Antibody variants against a Bacillaceae ABM domain-containing protein

The target is an ABM domain-containing protein from Bacillaceae: MFVVNASFETEKKFEERLKQKAKKNKTEIEEAKGNLSFECWKKDSADKVEYIFVSKWEEKQFFQAWISREEHVNEHKEANKKKTKAFSEAMEIKKTLRFYEAVEEDILS

The starting antibody Fv, numbered sequentially along each chain, is: VH: QVQLVQSGAEVKKPGASVKVSCKAFGYTFTSNFIHWVRQAPGQGLEWVGWIFPKLGNTRYAQKFQGRVTMTRDTSISTAYMELSRLRSDDTAVYYCARQRRYPHAYLDSWGQGTMVTVSS VL: DIQMTQSPSSVSASVGDRVTIACQASQYINNYLNWYQQRPGKAPQLLIYAASNLQSGVPSRFSGSGSGTDFTLTINSLQPEDFATYYCQQSARSRWTFGGGTKLEIK

Folding the sequences together gives this model.
């Protein structure tokens, strides 16, 4: 089992954009081959908000296949965003990815 | 040697619920998916959903979302499918089937089926 | 959801005939397509996986081909035990779908 922790941190005034990203990613990830689960966690700090997308996958390659498709979709969206560029360019998102493998059951027992 | 054995036929009234069991033999129950597939009389196969017994997590066909619940008891290697608010068009044979994990996703072992009849 | 369309819905044929059954996916599914055989009164059985691979114990007169959206099951030299209903099924997504089935009847 392969686990992905994707952190997205931004200013609190842009939180609605992270909520929409979470809704879209939930739908897309849960349809993906090899996905076992998706959860979204939130952390508030002084002037920032962090959304963490936690997904579990049968194997690493299923996540890799999904992220390659998601990156392709985002490239098309960037081309379409030229019309709203002035507002969208003010938003900065710090993205951090961490990857984990499940520890085998026989090791833990 | 892999075998899936299902509970017996059920007759229900509209609005009731039914819970079908599927006991697994001859493999590591927690490491493989269990799918539920139904077939109305004279009709084709319809996928209902899957459960991954190790985690207990599920995925359902949209049509059944909110009416189906899939569970398992790993201590007795048994999967369950419960369908609520039954209608006459839920009359079908309900199969459980095993998906082997990686490298290929397919249903290589099927239960004998459980007939569920919903009538007034 | 990915829709799976089978054609024909039924076919009549004689022992010794060659039969071809088509399956079309509404979206690209690579080779994530399986074929099942269901004899009357029986549970379905896996026939072909990953578009073209015969399951162990399946006679060599069965073959599968295709990739992307268009797939074909071929049965060469039909035998009496081959009169059954055949289903394609996609495993390219977390939620699976079956084709409507093709009933193969003796002429």

All structures and effects on binding described here are computed rather than measured.

What does arginine in place of light Ser94 do?

Result: Predicted affinity falls sharply. This CDR-L3 serine rests against target Glu31, and their backbones share a hydrogen bond. With arginine, the complex cannot be modelled reliably. A positive charge might seem to suit a glutamate, but so close an approach probably leaves little room for a long side chain.

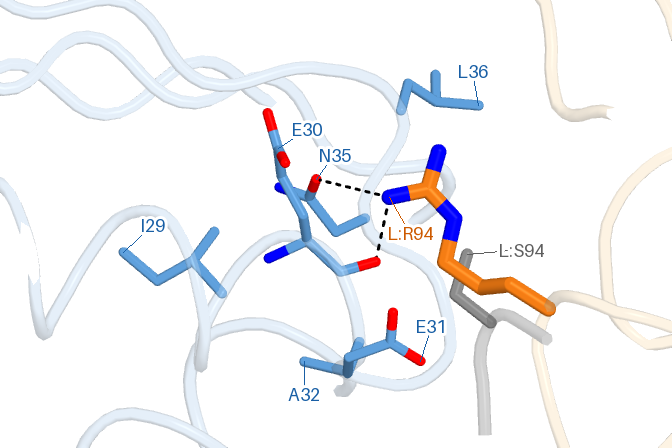
Arginine (orange) in place of light Ser94 (gray), with target residues including Glu30, Glu31 and Asn35 in blue. Dashes in these pictures mark polar contacts in a single prediction; the discussion ignores those that don't recur across predictions.

How does tyrosine in place of heavy Phe52 fare?

Result: The mutation is predicted to be harmless, with no gain, so the parent sequence stays. Either ring lies against target Leu36 from CDR-H2, and the added hydroxyl finds no evident partner. Elsewhere, heavy Tyr102 loses its packing against target Gln61.

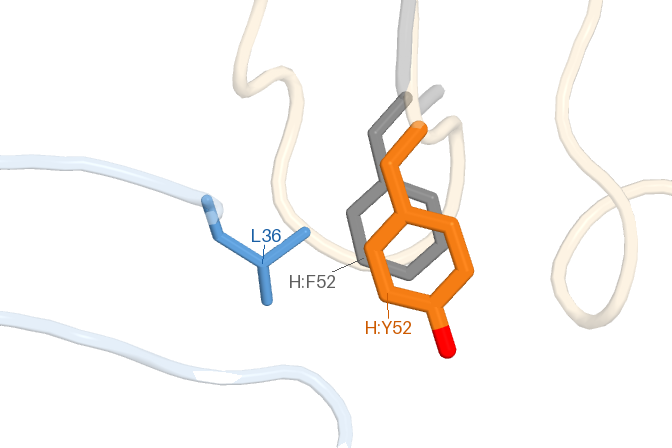
Tyrosine in place of heavy Phe52, beside target Leu36.

What about arginine in place of heavy Phe52?

Result: Predicted affinity is far lower, and no dependable binding arrangement emerges. Since phenylalanine and tyrosine both serve here, the nonpolar side chain of target Leu36 seems to prefer an aromatic neighbor to a charged one.

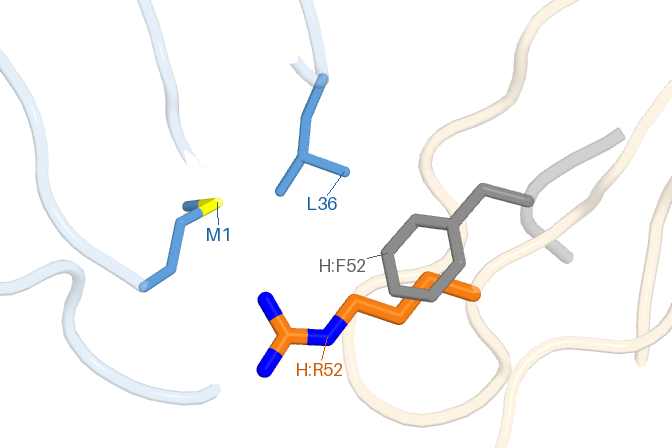
Arginine in place of heavy Phe52, with target Met1 and Leu36.

What happens with asparagine in place of heavy Phe33?

Result: This is computed to be unfavorable. The CDR-H1 phenylalanine touches both Leu36 and Glu58 of the target, whereas the variant's placement is uncertain. A small polar amide probably cannot cover the surface that the ring spans.

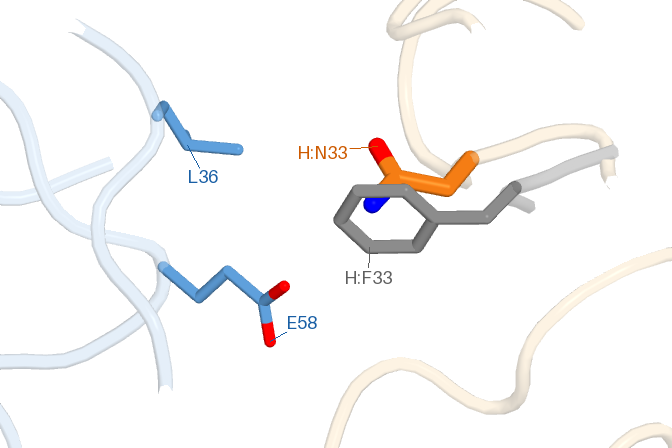
Asparagine in place of heavy Phe33, with target Leu36 and Glu58.

What comes of histidine in place of heavy Ala105?

Result: Predicted affinity rises, and this variant becomes the parent sequence. The CDR-H3 alanine only grazes target Lys33. Histidine fits against target Lys33 and Phe62 and hydrogen bonds to Lys33 and Glu58. Its ring appears to fill unused space while offering nitrogens to the polar groups nearby.

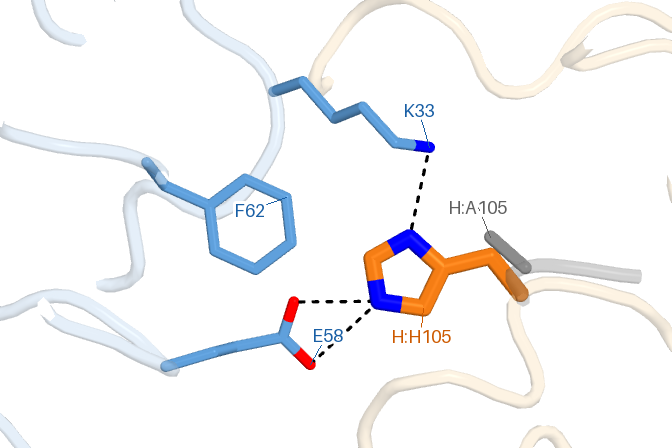
Histidine in place of heavy Ala105, among target Lys33, Glu58 and Phe62.

What do aspartate in place of heavy His105 and aspartate in place of light Ala92 do together?

Result: The pair is predicted to be very harmful, leaving no trustworthy model of the complex. Light Ala92 hardly reaches target Lys33, while heavy His105 is well engaged. Removing that ring and putting a negative charge near target Glu58 is a plausible cause, though the two mutations are not separated.

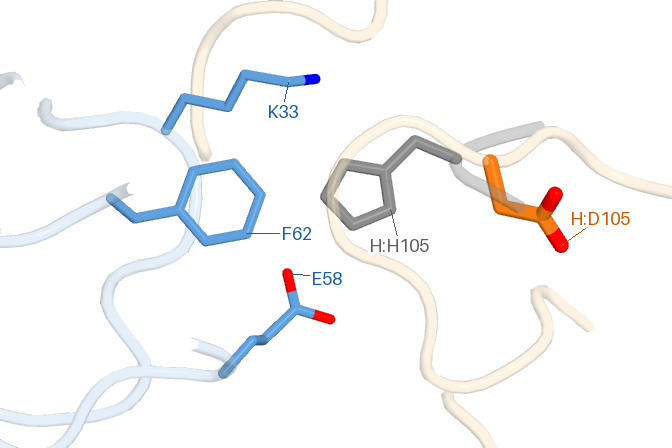
Aspartate in place of heavy His105, overlaid on the parent sequence's pose, with target Lys33, Glu58 and Phe62.

How does aspartate in place of light Tyr32 compare?

Result: Predicted affinity is about the same, and the parent sequence keeps its CDR-L1 tyrosine. Both residues lie against target Lys33, and aspartate adds a salt bridge. However, that lysine loses its hydrogen bonds to heavy His105 and the backbone of light Ser91, so gain and loss may cancel.

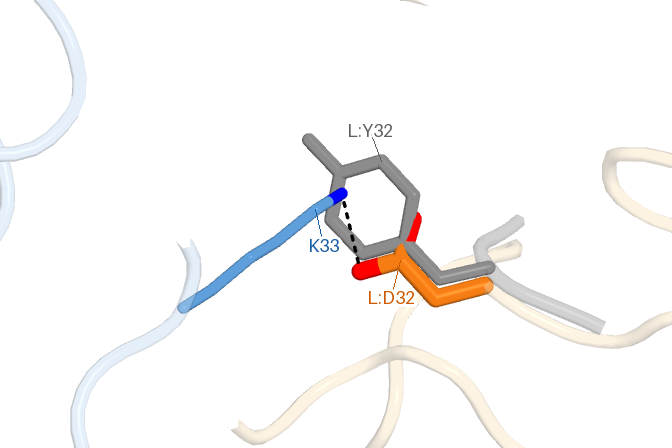
Aspartate in place of light Tyr32, beside target Lys33.

What does valine in place of heavy His105 do?

Result: Predicted affinity drops steeply, and the antibody has no reliable position on the target. Short, branched valine cannot make histidine's side-chain hydrogen bonds to target Lys33 and Glu58, and it probably lacks the reach of a flat ring toward target Phe62.

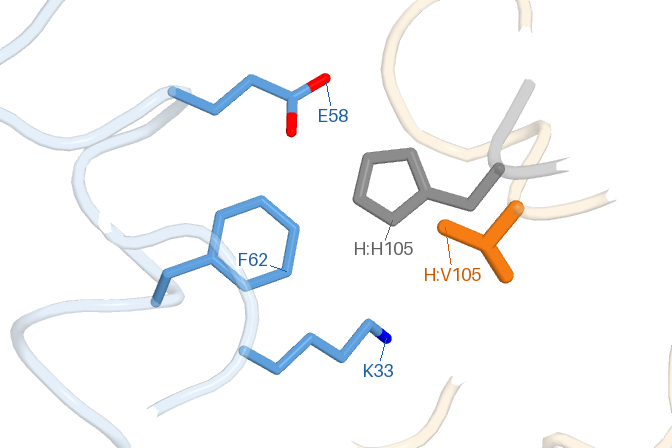
Valine in place of heavy His105, with target Lys33, Glu58 and Phe62.

What follows from leucine in place of heavy Arg59 together with aspartate in place of light Arg93?

Result: The combination is computed to be unfavorable. Heavy Arg59 hydrogen bonds to target Asn35 and the backbone of target Glu30 and Leu36, while light Arg93 only brushes target Glu31 and Lys33. The variant sits differently, with leucine against target Gln64 and aspartate just reaching it. Losing the Arg59 bonds may release an anchor, but either mutation could contribute.

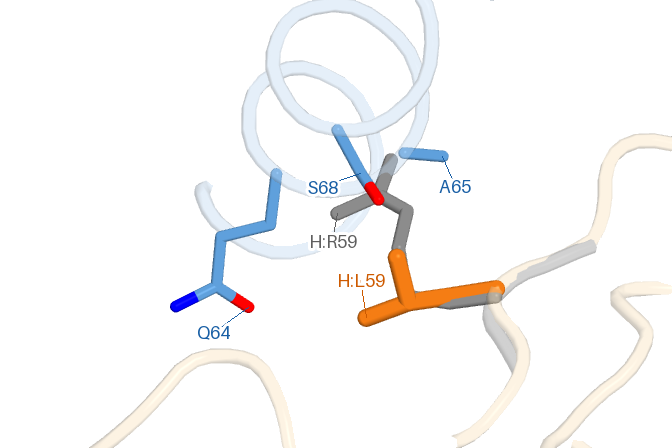
Leucine in place of heavy Arg59, with the earlier antibody overlaid on the new pose near target Gln64, Ala65 and Ser68.

What about glutamate in place of light Ala92?

Result: This is predicted to be harmless but no help, and it is not kept. Where alanine skims target Lys33, glutamate forms a salt bridge with target Arg69. The attraction may only repay the cost of drawing both charges away from water.

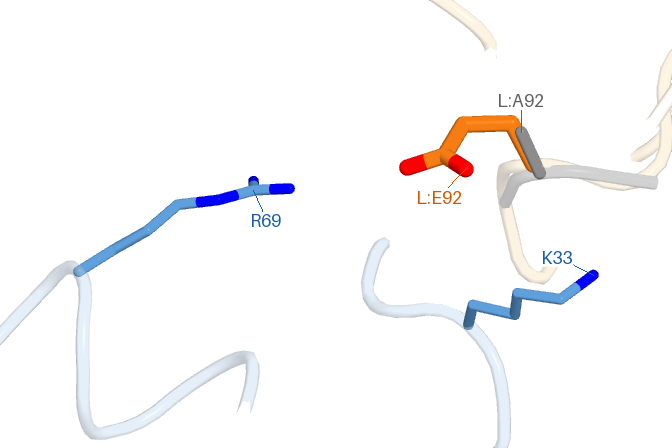
Glutamate in place of light Ala92, with target Lys33 and Arg69.

How does arginine in place of heavy Gln99 fare?

Result: The mutation is predicted to be helpful and joins the parent sequence. The CDR-H3 glutamine scarcely meets target Glu58, whereas the longer, positive arginine forms a salt bridge with it, a likely source of the gain. Light Ser91 also picks up a hydrogen bond to target Lys33.

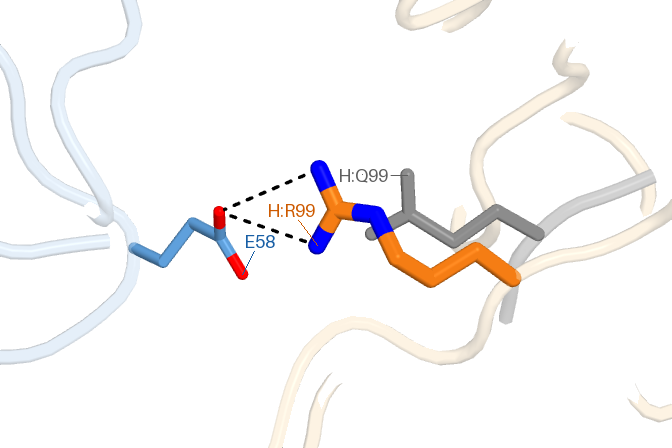
Arginine in place of heavy Gln99, beside target Glu58.

What happens with tyrosine in place of light Ser91?

Result: Predicted affinity is lower. Serine hydrogen bonds to target Lys33, while tyrosine merely leans on it. Target Glu58 also loses a hydrogen bond from heavy His105 and packing from heavy Arg101. The bulky ring seems to disturb its neighbors, outweighing new contacts from light Arg93 and Ser94 to target Glu31 and Glu30.

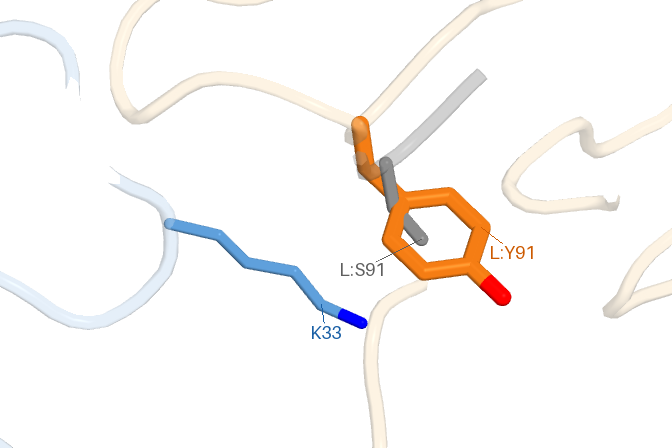
Tyrosine in place of light Ser91, beside target Lys33.

What comes of histidine in place of heavy Tyr102 with glutamate in place of light Ala92?

Result: Predicted affinity holds roughly level, and neither mutation is kept. Tyrosine lies along target Glu59, Gln61 and Phe62 and hydrogen bonds to Gln61, while histidine only grazes Phe62. The glutamate again pairs with target Arg69. As it makes little difference alone, the tyrosine's contacts may be worth less than they appear.

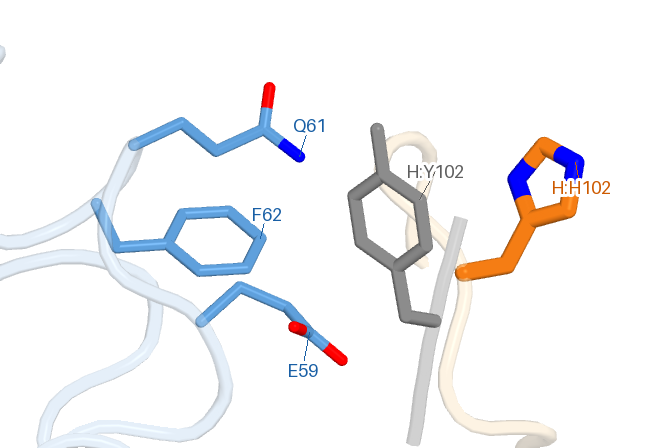
Histidine in place of heavy Tyr102, with target Glu59, Gln61 and Phe62.

What do glycine in place of heavy Tyr102 and aspartate in place of light Tyr32 do together?

Result: Predicted affinity is higher, and both enter the parent sequence. Glycine gives up the ring's contacts for a backbone hydrogen bond to target Glu58, and the backbone of heavy Pro103 gains one to target Lys33. Aspartate adds its salt bridge to that lysine, which loses its bonds to light Ser91. Glycine's flexibility may let CDR-H3 settle in a way that complements the aspartate, but glycine is not tested alone, so the credit belongs to the pair.

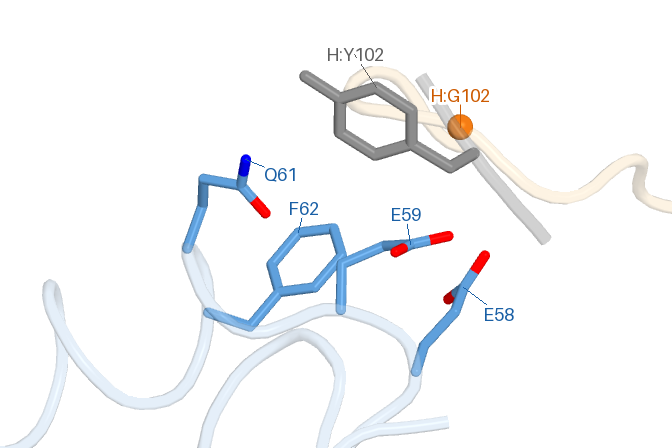
Glycine in place of heavy Tyr102, with target Glu58, Glu59, Gln61 and Phe62.

What about threonine in place of heavy Lys54 with glutamine in place of heavy Pro103?

Result: The pair is computed to be neutral, and the parent sequence stands. Threonine forfeits lysine's salt bridge with target Glu104 and only brushes target Glu105, while heavy Leu55 gains contact with target Met1. Glutamine retains proline's hydrogen bond to target Lys33, presumably because that bond uses the backbone.

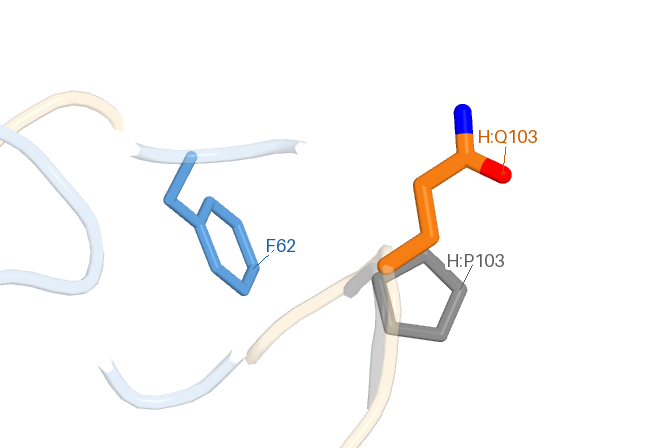
Glutamine in place of heavy Pro103, with target Phe62.

How do tyrosine in place of heavy His105 and tyrosine in place of light Asp32 fare together?

Result: They are computed to be strongly unfavorable. Heavy Tyr105 keeps histidine's contacts with target Lys33, Glu58 and Phe62, and heavy Arg101 gains a salt bridge to Glu58. Light Tyr32 still touches target Lys33 but cannot pair with its charge. That loss, or crowding by two larger side chains, may matter, although the contacts do not explain so large a fall.

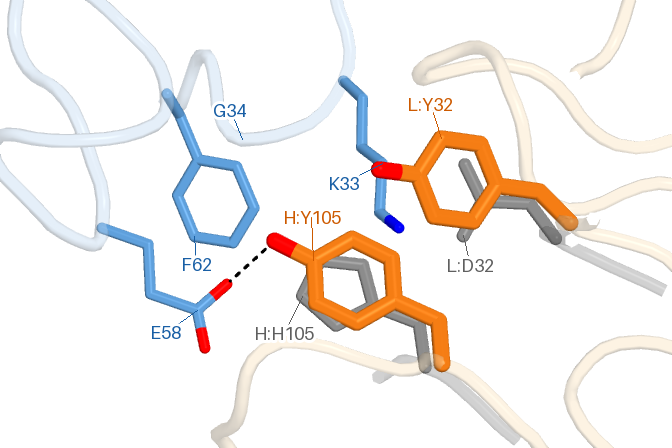
Tyrosines in place of heavy His105 and light Asp32, with target Lys33, Gly34, Glu58 and Phe62.

What does phenylalanine in place of heavy His105 do?

Result: Predicted affinity is essentially unchanged, so histidine stays. Phenylalanine nestles against target Lys33, Gly34, Glu58 and Phe62, while the hydrogen bonds to Glu58 from this position and heavy Gly102 disappear. Broader packing seems to compensate, suggesting that a ring matters more here than any particular bond.

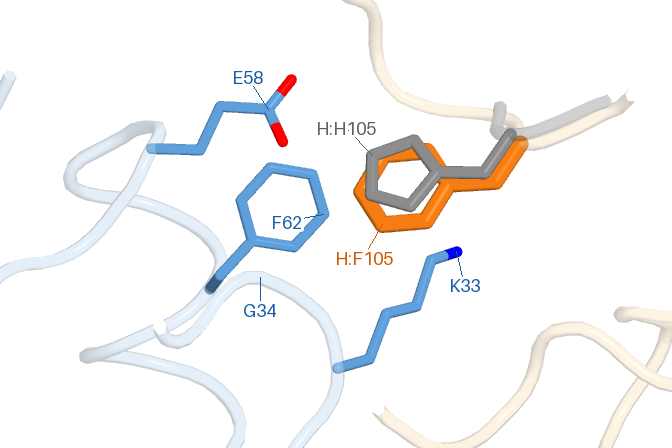
Phenylalanine in place of heavy His105, with target Lys33, Gly34, Glu58 and Phe62.

Which variant ranks highest overall?

It carries arginine in place of heavy Gln99, glycine in place of heavy Tyr102, histidine in place of heavy Ala105 and aspartate in place of light Tyr32. Its predicted affinity is far higher than the starting antibody's, and its interface is modelled with moderate confidence.

Its sequence is: VH: QVQLVQSGAEVKKPGASVKVSCKAFGYTFTSNFIHWVRQAPGQGLEWVGWIFPKLGNTRYAQKFQGRVTMTRDTSISTAYMELSRLRSDDTAVYYCARRRRGPHHYLDSWGQGTMVTVSS VL: DIQMTQSPSSVSASVGDRVTIACQASQYINNDLNWYQQRPGKAPQLLIYAASNLQSGVPSRFSGSGSGTDFTLTINSLQPEDFATYYCQQSARSRWTFGGGTKLEIK

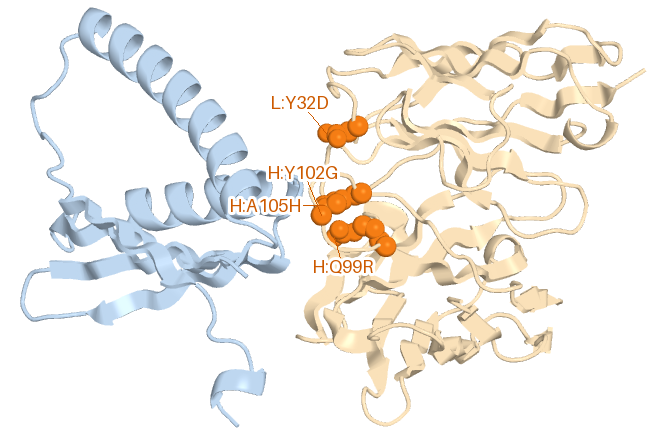
The whole final complex, with the target in pale blue, the antibody in pale orange and side chains that differ from the start as orange spheres.

What does this target want from a binder?

The predictions favor aromatic rings around the target's strand residue Leu36, supplied by heavy Phe33, Trp50 and either phenylalanine or tyrosine at 52. Heavy Asn57 and Arg59 add hydrogen bonds to the target backbone there.

At the target's loops they favor opposite charges: heavy Arg99 and Arg101 for target Glu58 and Glu59, and light Asp32 for target Lys33, which brings a predicted gain when paired with heavy Gly102. Heavy position 105, among target Lys33, Glu58 and Phe62, does best with histidine or phenylalanine. Light positions 91 and 94 favor small serines over the bulky replacements tried.

The predictions argue against arginine at heavy 52, asparagine at heavy 33 and short side chains at heavy 105. They also caution against judging by salt bridges alone, since variants that gain one with target Arg69 or lose one with target Glu104 show little change in predicted affinity.